# Designing a minibinder for a Salinibacter ruber DUF433 protein

The surface this binder covers is a patch of helices and loops on a DUF433 domain-containing protein from *Salinibacter ruber*. It mixes aliphatic and aromatic side chains with basic and acidic ones.

Target sequence: MELSRMGFVHVLQTDVESKRSVLMDIQWKDHIESSPEVLKGKPRVKGTRIPVSLILGYLASGSSPDEIIKEFPDLTAKDISACLVYARDLSDFEVAA

The starting design is a helical minibinder of 93 residues: RSSRAERLLRRLRRLRESSDPRIVKVLDNAIEVVEKLADEDADDDEIIDELAAIIVALKIAFRANGDDGEENEDLFAIFRALKELFRELESDS

The predicted pose of the binder on its target:
């Protein structure tokens, strides 16, 4: 019993401590969508036709999230964070086929 | 929509004549994209994607010079006009 409790606590502490991209990440699927009839399937912020690539380009040029929202007021900070998580997931992506 | 594109083309061409070579290259790309928009049968999704790329390129050019176009009011006005056009296209279903 004691060893089982210690192992369980260790596993929980590892999960909490990790700040893993899964635990710390915005759920990008709540903010980003793609469909063949909009932007020819390119990823965009939900409810808009603003491509994820535009937001990533702004960030790469040194723009802050606040500057981006000032220029595109329909976006939220969470939308912008979701674009970064999306890009991170793409960089880790392996073709499932 | 074509009237808006024609007005923007005139502004882009005017600014192109007085801009430095790096900015001229970005402006030439912008002119090409907006000319496609003047075509009534234009594919808005393609134009939205191309405008996004140009807007980012202008943003990079502004940051490389250490300002947001504050020293070049015409370029800032064009940047704003391109963003307005982008907003109209992306929100128009």
């Amino acid at each position: 019993m004691e060893l089982s409790r210690m192992g369980f606590v260790h596993v929980l502490q590892t999960d909490v401590e990790s700040k893993r991209s899964v635990l710390m990440d915005i759920q990008w699927k709540d903010h980003i969508e793609s469909s063949p009839e909009v932007l020819k399937g390119k990823p965009r912020v939900k409810g808009t036709r603003i491509p994820v690539s535009l937001i990533l380009g702004y960030l790469a040029s040194g723009s802050s999230p606040d500057e981006i929202i000032k220029e595109f007021p329909d976006l939220t900070a969470k939308d912008i964070s979701a674009c970064l998580v999306y890009a991170r997931d793409l960089s880790d992506f392996e073709v499932a086929a | 929509r074509s009237s808006r594109a024609e007005r923007l083309l005139r502004r882009l061409r005017r600014l192109r004549e007085s801009s430095d070579p790096r900015i001229v290259k970005v402006l030439d790309n912008a002119i090409e994209v907006v000319e496609k928009l003047a075509d009534e049968d234009a594919d808005d999704d393609e134009i939205i994607d191309e405008l996004a790329a140009i807007i980012v390129a202008l943003k990079i050019a502004f940051r490389a010079n250490g300002d947001d176009g504050e020293e070049n009011e015409d370029l800032f006005a064009i940047f704003r006009a391109l963003k307005e056009l982008f907003r109209e296209l992306e929100s128009d279903s």

All structures and changes in binding described here come from computation, and none has been measured. Each variant is compared with the parent, meaning the best design so far.

## Phenylalanine 86 to methionine, leucine 89 to arginine

Problem: On binder helix 4, Phe86 rests against target Ile50, Pro51, Leu54 and Phe72, while Leu89's backbone hydrogen-bonds to target Arg49. What do these swaps do?

Solution: The predicted effect is strongly negative, and the parent stays. No reliable binding arrangement emerges. Losing the ring may leave a hydrophobic patch poorly filled, but the arginine could also be responsible.

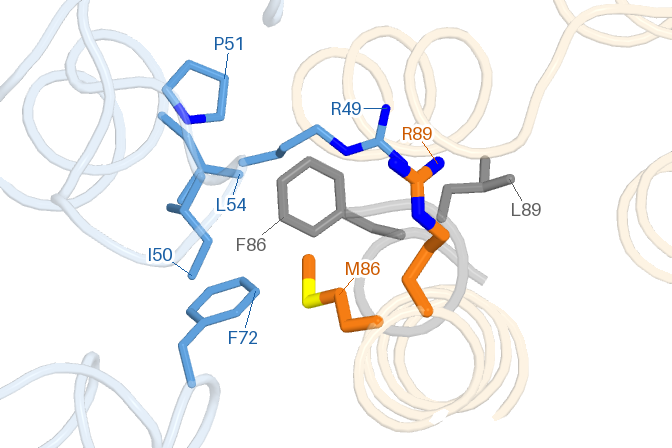
Phenylalanine 86 to methionine and leucine 89 to arginine are overlaid on the parent's pose, with old side chains gray, new ones orange and target Arg49, Ile50, Pro51, Leu54 and Phe72 blue. Throughout, dashed lines are the polar contacts of just the one model drawn; the discussion ignores those that don't recur across predictions.

## Isoleucine 55 to leucine

Problem: Ile55, on binder helix 3, leans on target Tyr58. Does moving a side-chain branch matter?

Solution: This variant is predicted to bind far better and becomes the parent. Leu55 only grazes target Leu54 and Tyr58, so contacts do not explain the gain. Leucine's greater preference for helices may contribute.

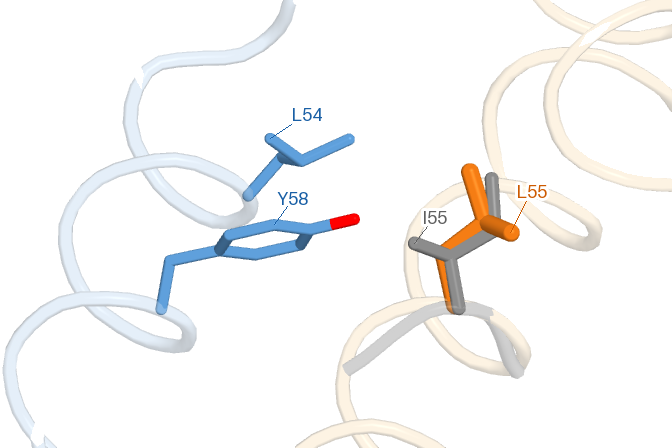
Isoleucine 55 to leucine is shown beside target Leu54 and Tyr58.

## Phenylalanine 79 to valine

Problem: Phe79, on binder helix 4, lightly brushes target Tyr58 and Glu71. How does a smaller residue fare?

Solution: The predicted effect is negative, and the swap is dropped. Val79 makes no lasting target contact, and binder Lys83 loses target Phe72, although binder Leu55 settles against target Tyr58. The ring may help support neighbouring contacts.

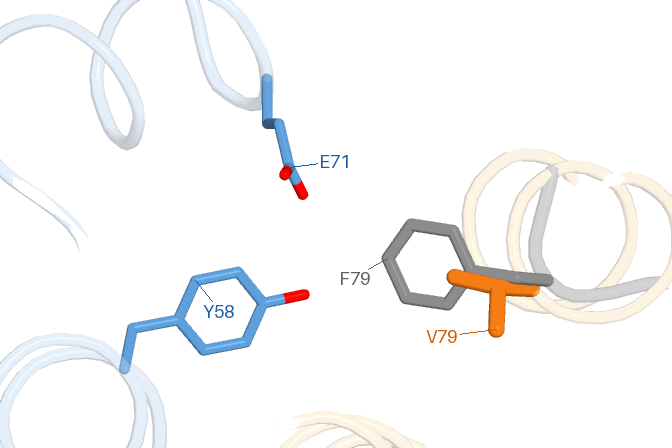
Phenylalanine 79 to valine appears with target Tyr58 and Glu71.

## Aspartate 43 to phenylalanine, leucine 89 to isoleucine

Problem: In this parent, the binder's loop residue Asp43 has no stable target contact, and Leu89 bonds to target Arg49 through its backbone. What follows from changing both?

Solution: The variant is predicted to bind worse and is set aside. Phe43 finds no partner, Ile89 keeps the backbone bond, and binder Asp45 gains contact with target Val38. These contacts leave the decline unexplained.

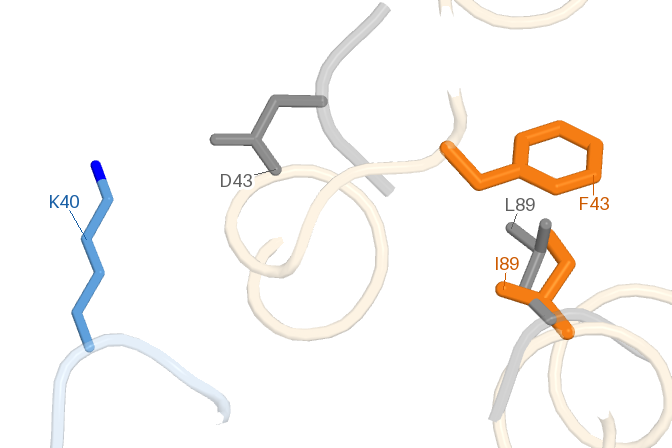
Leucine 89 to isoleucine and aspartate 43 to phenylalanine are drawn with target Lys40.

## Aspartate 45 to isoleucine, leucine 55 to phenylalanine, lysine 59 to glutamine

Problem: On binder helix 3, Asp45 hydrogen-bonds to target Leu39's backbone and forms a salt bridge with target Arg49. Leu55 skims target Leu54 and Tyr58, while Lys59 lies against Tyr58 and pairs with target Glu71. What happens when all three change?

Solution: The predicted effect is sharply negative, so the parent remains. The model cannot place this variant confidently. Removing two salt bridges is a plausible cause, though the bulkier Phe55 may contribute.

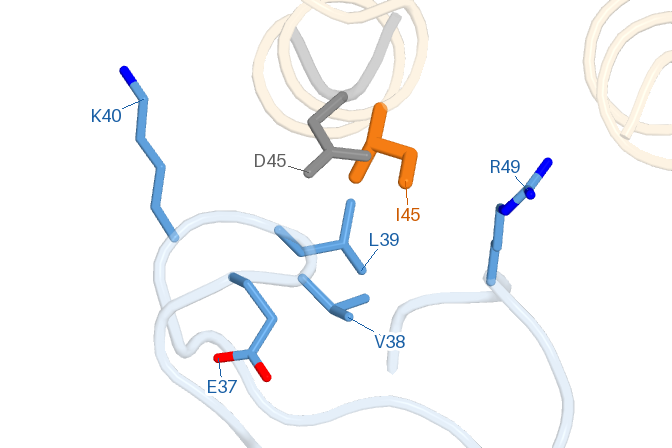
Aspartate 45 to isoleucine is shown near target Val38, Leu39, Lys40 and Arg49.

## Isoleucine 48 to methionine

Problem: Ile48, on binder helix 3, nestles against target Leu39 and Arg49. How does another hydrophobic residue compare?

Solution: The variant is predicted to bind far worse and is discarded. Met48 keeps target Arg49 but loses Leu39, suggesting that this spot needs isoleucine's compact, branched shape as well as its hydrophobicity.

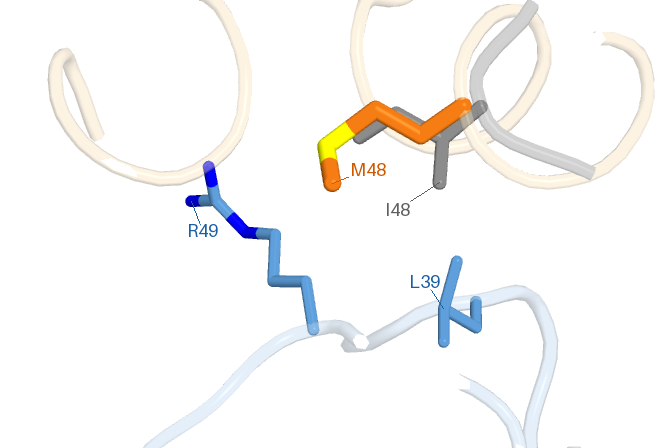
Isoleucine 48 to methionine appears beside target Leu39 and Arg49.

## Isoleucine 48 to lysine, phenylalanine 86 to tryptophan, glutamate 90 to glutamine

Problem: Binder Ile48 meets target Leu39 and Arg49, and Phe86 covers the patch around target Leu54. Glu90, on binder helix 4, hydrogen-bonds with target Arg49 and touches Ile50. What is the combined effect?

Solution: It is predicted to be strongly negative, and the parent is kept. No dependable complex is found. A charge at position 48 or a larger ring at 86 could disrupt packing, but the swaps cannot be separated.

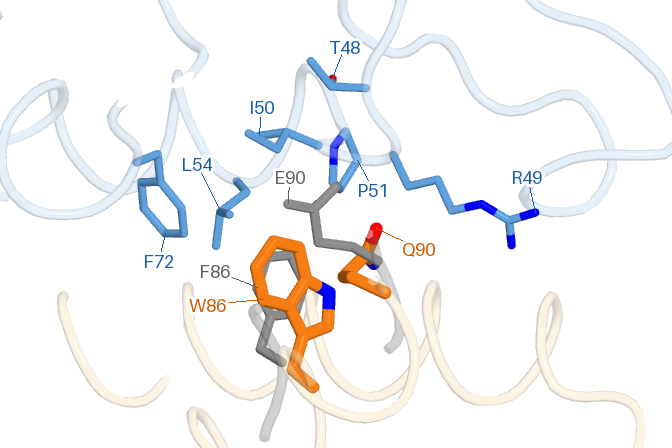
Phenylalanine 86 to tryptophan and glutamate 90 to glutamine are shown with target residues including Arg49, Ile50, Leu54 and Phe72.

## Alanine 5 to methionine, lysine 83 to arginine

Problem: Ala5, on binder helix 1, has no regular target contact. Lys83, on helix 4, touches target Phe72 and forms a salt bridge with target Glu71. How does this pair of swaps fare?

Solution: The predicted effect is positive, and both are carried forward. Arg83 keeps the same partners, Met5 gains none, and binder Arg63 adds a hydrogen bond to target Ser61's backbone. Arginine's broad, flat charged group may suit this acidic and aromatic spot, though neither swap is tested alone.

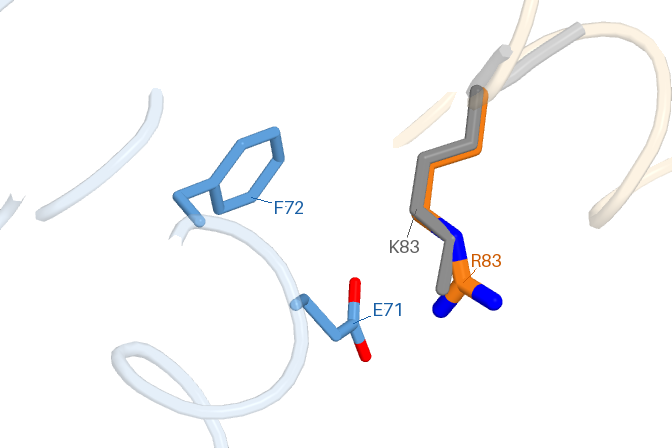
Lysine 83 to arginine is drawn beside target Glu71 and Phe72.

## Aspartate 49 to arginine, alanine 52 to valine, lysine 59 to methionine

Problem: Along binder helix 3, Asp49 pairs with target Lys42, Ala52 fits against target Pro51 and Leu54, and Lys59 meets target Tyr58 and Glu71. What comes of replacing them?

Solution: The variant is predicted to bind much worse and is dropped. Its placement is uncertain. Repulsion from target Lys42, crowding at binder position 52 and lost salt bridges are all possible causes.

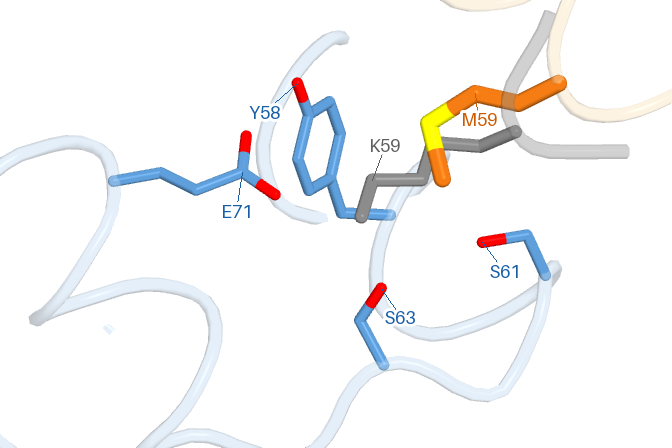
Lysine 59 to methionine is overlaid on the parent's pose near target Tyr58, Ser61, Ser63 and Glu71.

## Arginine 63 to lysine

Problem: Arg63, on binder helix 3, touches target Ser61 and hydrogen-bonds to its backbone. Does the kind of positive side chain matter?

Solution: The predicted effect is about neutral, so the parent stays. Lys63 still touches Ser61 and trades the hydrogen bond for a salt bridge with target Glu67, apparently an even exchange.

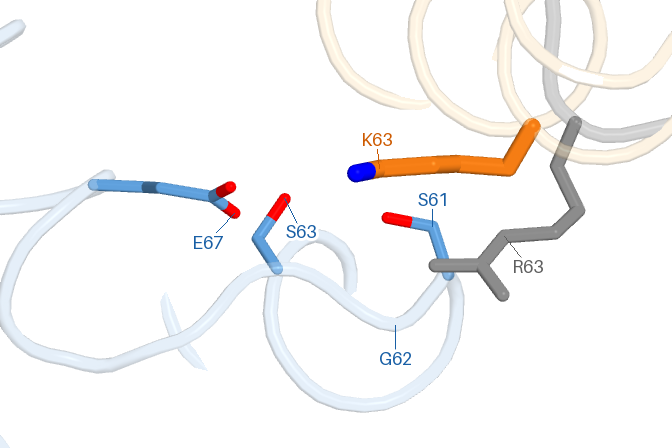
Arginine 63 to lysine appears with target Ser61, Gly62, Ser63 and Glu67.

## Leucine 15 to threonine, isoleucine 60 to serine, arginine 63 to lysine

Problem: Leu15, on binder helix 1, has no stable target contact. On helix 3, Ile60 just reaches target Ser61, and Arg63 bonds to that serine's backbone. What do these swaps do together?

Solution: Predicted to bind better, this variant becomes the parent. Thr15 stays off the target, Ser60 grazes Ser61, and Lys63 again pairs with target Glu67. Since Lys63 alone is neutral, the gain probably involves at least one other swap, but the contacts do not show how.

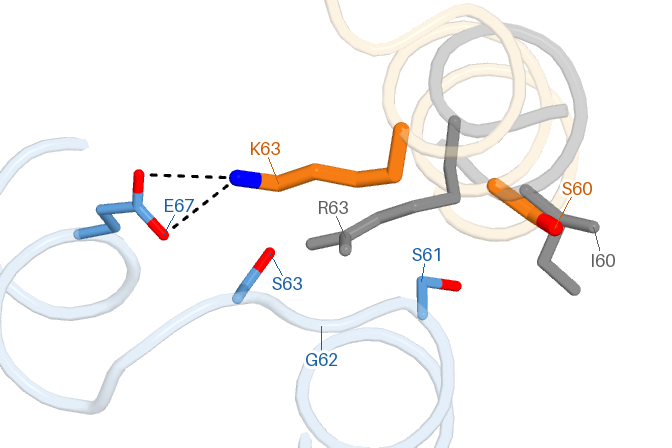
Arginine 63 to lysine and isoleucine 60 to serine are shown near target Ser61 and Glu67.

## Leucine 58 to threonine

Problem: Leu58, on binder helix 3, makes no lasting contact with the target. What does threonine do here?

Solution: The predicted effect is negative, and leucine stays. Thr58 has no target partner either. Binder Leu55 gains target Tyr58, but Lys63 loses target Ser61 and Asp92 loses its backbone bond to target Arg49. Threonine may unsettle the helix that presents much of the interface.

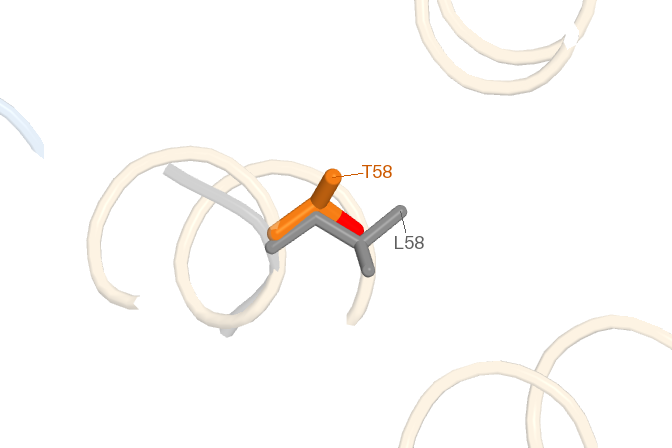
Leucine 58 to threonine is shown with no target residue close enough to draw.

## Leucine 89 to glutamate

Problem: Binder Leu89 hydrogen-bonds through its backbone to target Arg49. How does an acidic side chain fare near that arginine?

Solution: The variant is predicted to bind far worse and is rejected. Glu89 hardly reaches Arg49. Binder Asp43, Lys63 and Phe79 lose contacts with target Lys40, Ser61 and Glu71 respectively, although Arg83 gains a hydrogen bond to target Glu71's backbone. Such scattered changes suggest that leucine helps hold the binding face in position.

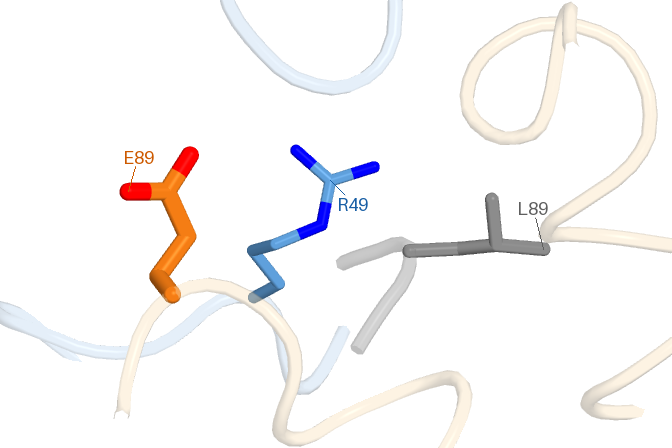
Leucine 89 to glutamate appears beside target Arg49, with the old binder overlaid on the new pose.

## Lysine 59 to methionine, glutamate 71 to valine, glutamate 90 to alanine

Problem: Binder Lys59 meets target Tyr58 and Glu71, while the binder's own Glu71, in a loop, has no steady target partner. Binder Glu90 bonds to target Arg49's backbone and touches Ile50, but lies near the like-charged target Asp74. Where does the balance fall?

Solution: The predicted effect is negative, leaving the parent in place. Met59 keeps Tyr58 without the salt bridge, and Ala90 keeps Arg49 but not Ile50. Binder Leu89 and Asp92 lose their bonds to Arg49, and Ala52 loses target Pro51. These losses may outweigh any relief from charge repulsion.

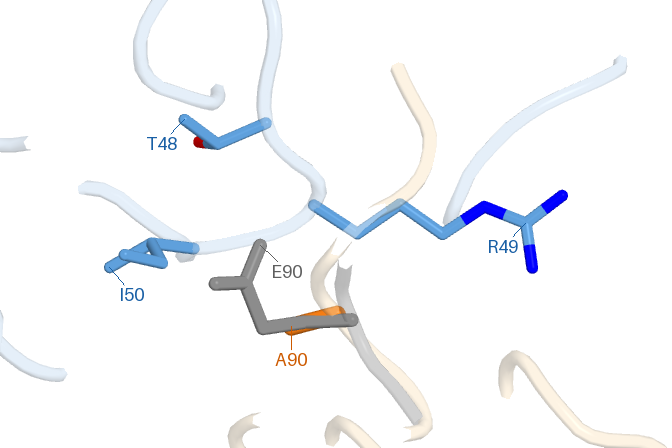
Glutamate 90 to alanine is drawn with target Thr48, Arg49 and Ile50.

## Alanine 38 to leucine, phenylalanine 79 to histidine, leucine 82 to alanine

Problem: Binder Phe79 now rests on target Glu71. Ala38 on binder helix 2 and Leu82 on helix 4 lack stable target contacts. What results from changing all three?

Solution: This variant is predicted to bind worse and is not kept. His79 hydrogen-bonds to target Tyr58 and Glu71, but binder Asp43 loses its salt bridge with target Lys40. Leu38 and Ala82 stay off the target and may disturb the binder's own packing.

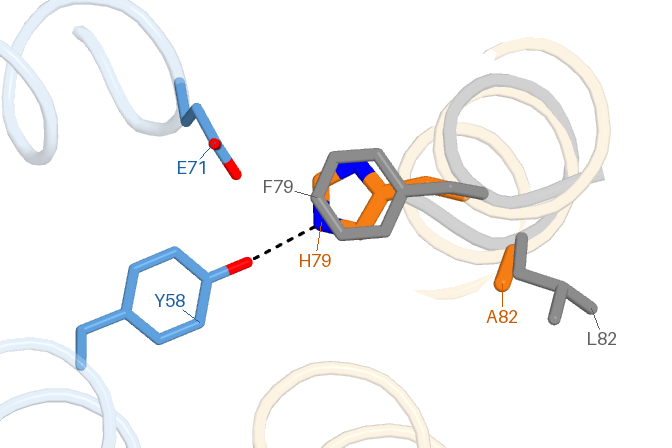
Phenylalanine 79 to histidine and leucine 82 to alanine appear with target Tyr58 and Glu71.

## Alanine 53 to lysine, phenylalanine 79 to histidine

Problem: Ala53, on binder helix 3, has no regular target partner, and Phe79 touches target Glu71. How does this combination compare?

Solution: Predicted binding is essentially unchanged, and the parent stays. His79 hydrogen-bonds to target Tyr58, Lys53 sits near the like-charged target Lys42, and binder Asp43 again loses its salt bridge. Histidine seems tolerable here, though opposing effects could be cancelling.

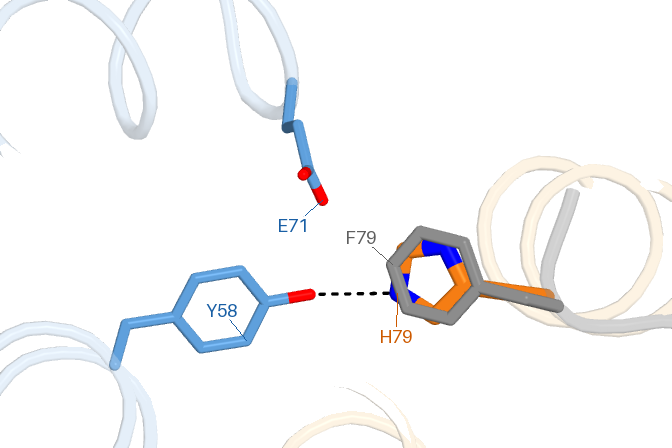
Phenylalanine 79 to histidine is shown beside target Tyr58 and Glu71.

## The final design

The best design comes from the variant that introduces Thr15, Ser60 and Lys63, and it inherits Met5, Leu55 and Arg83. It is predicted to bind far better than the start, with a confidently modelled interface.

Final sequence: RSSRMERLLRRLRRTRESSDPRIVKVLDNAIEVVEKLADEDADDDEIIDELAAILVALKSAFKANGDDGEENEDLFAIFRALRELFRELESDS

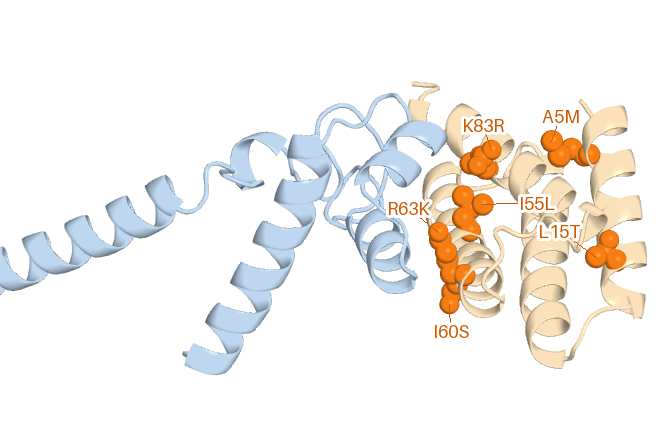
The final complex shows the target in pale blue and the binder in pale orange, with side chains that differ from the start as orange spheres.

## What this target wants from a binder

The predictions favor a hydrophobic centre on binder helices 3 and 4. Branched Ile48 meets target Leu39, small Ala52 and Val56 meet target Leu54, and aromatic Phe86 spans target Ile50, Pro51, Leu54 and Phe72. Of these, only Ile48 is tested alone. Nearby, leucine is favored over isoleucine at binder position 55, and a ring over valine at 79.

Around that centre, the favored designs carry complementary charges. Binder Asp43, Asp45 and Asp49 face target Lys40, Arg49 and Lys42, while binder Lys59 and Arg83 face target Glu71. Either lysine or arginine serves at binder position 63, and binder Leu89, Glu90 and Asp92 hold target Arg49 through hydrogen bonds involving the backbone.

The predictions argue against methionine at binder position 48, threonine at 58, glutamate at 89, and combinations that strip salt bridges from helix 3. They favor keeping Leu58 and Leu89, a reminder that a side chain can matter without packing against the target itself.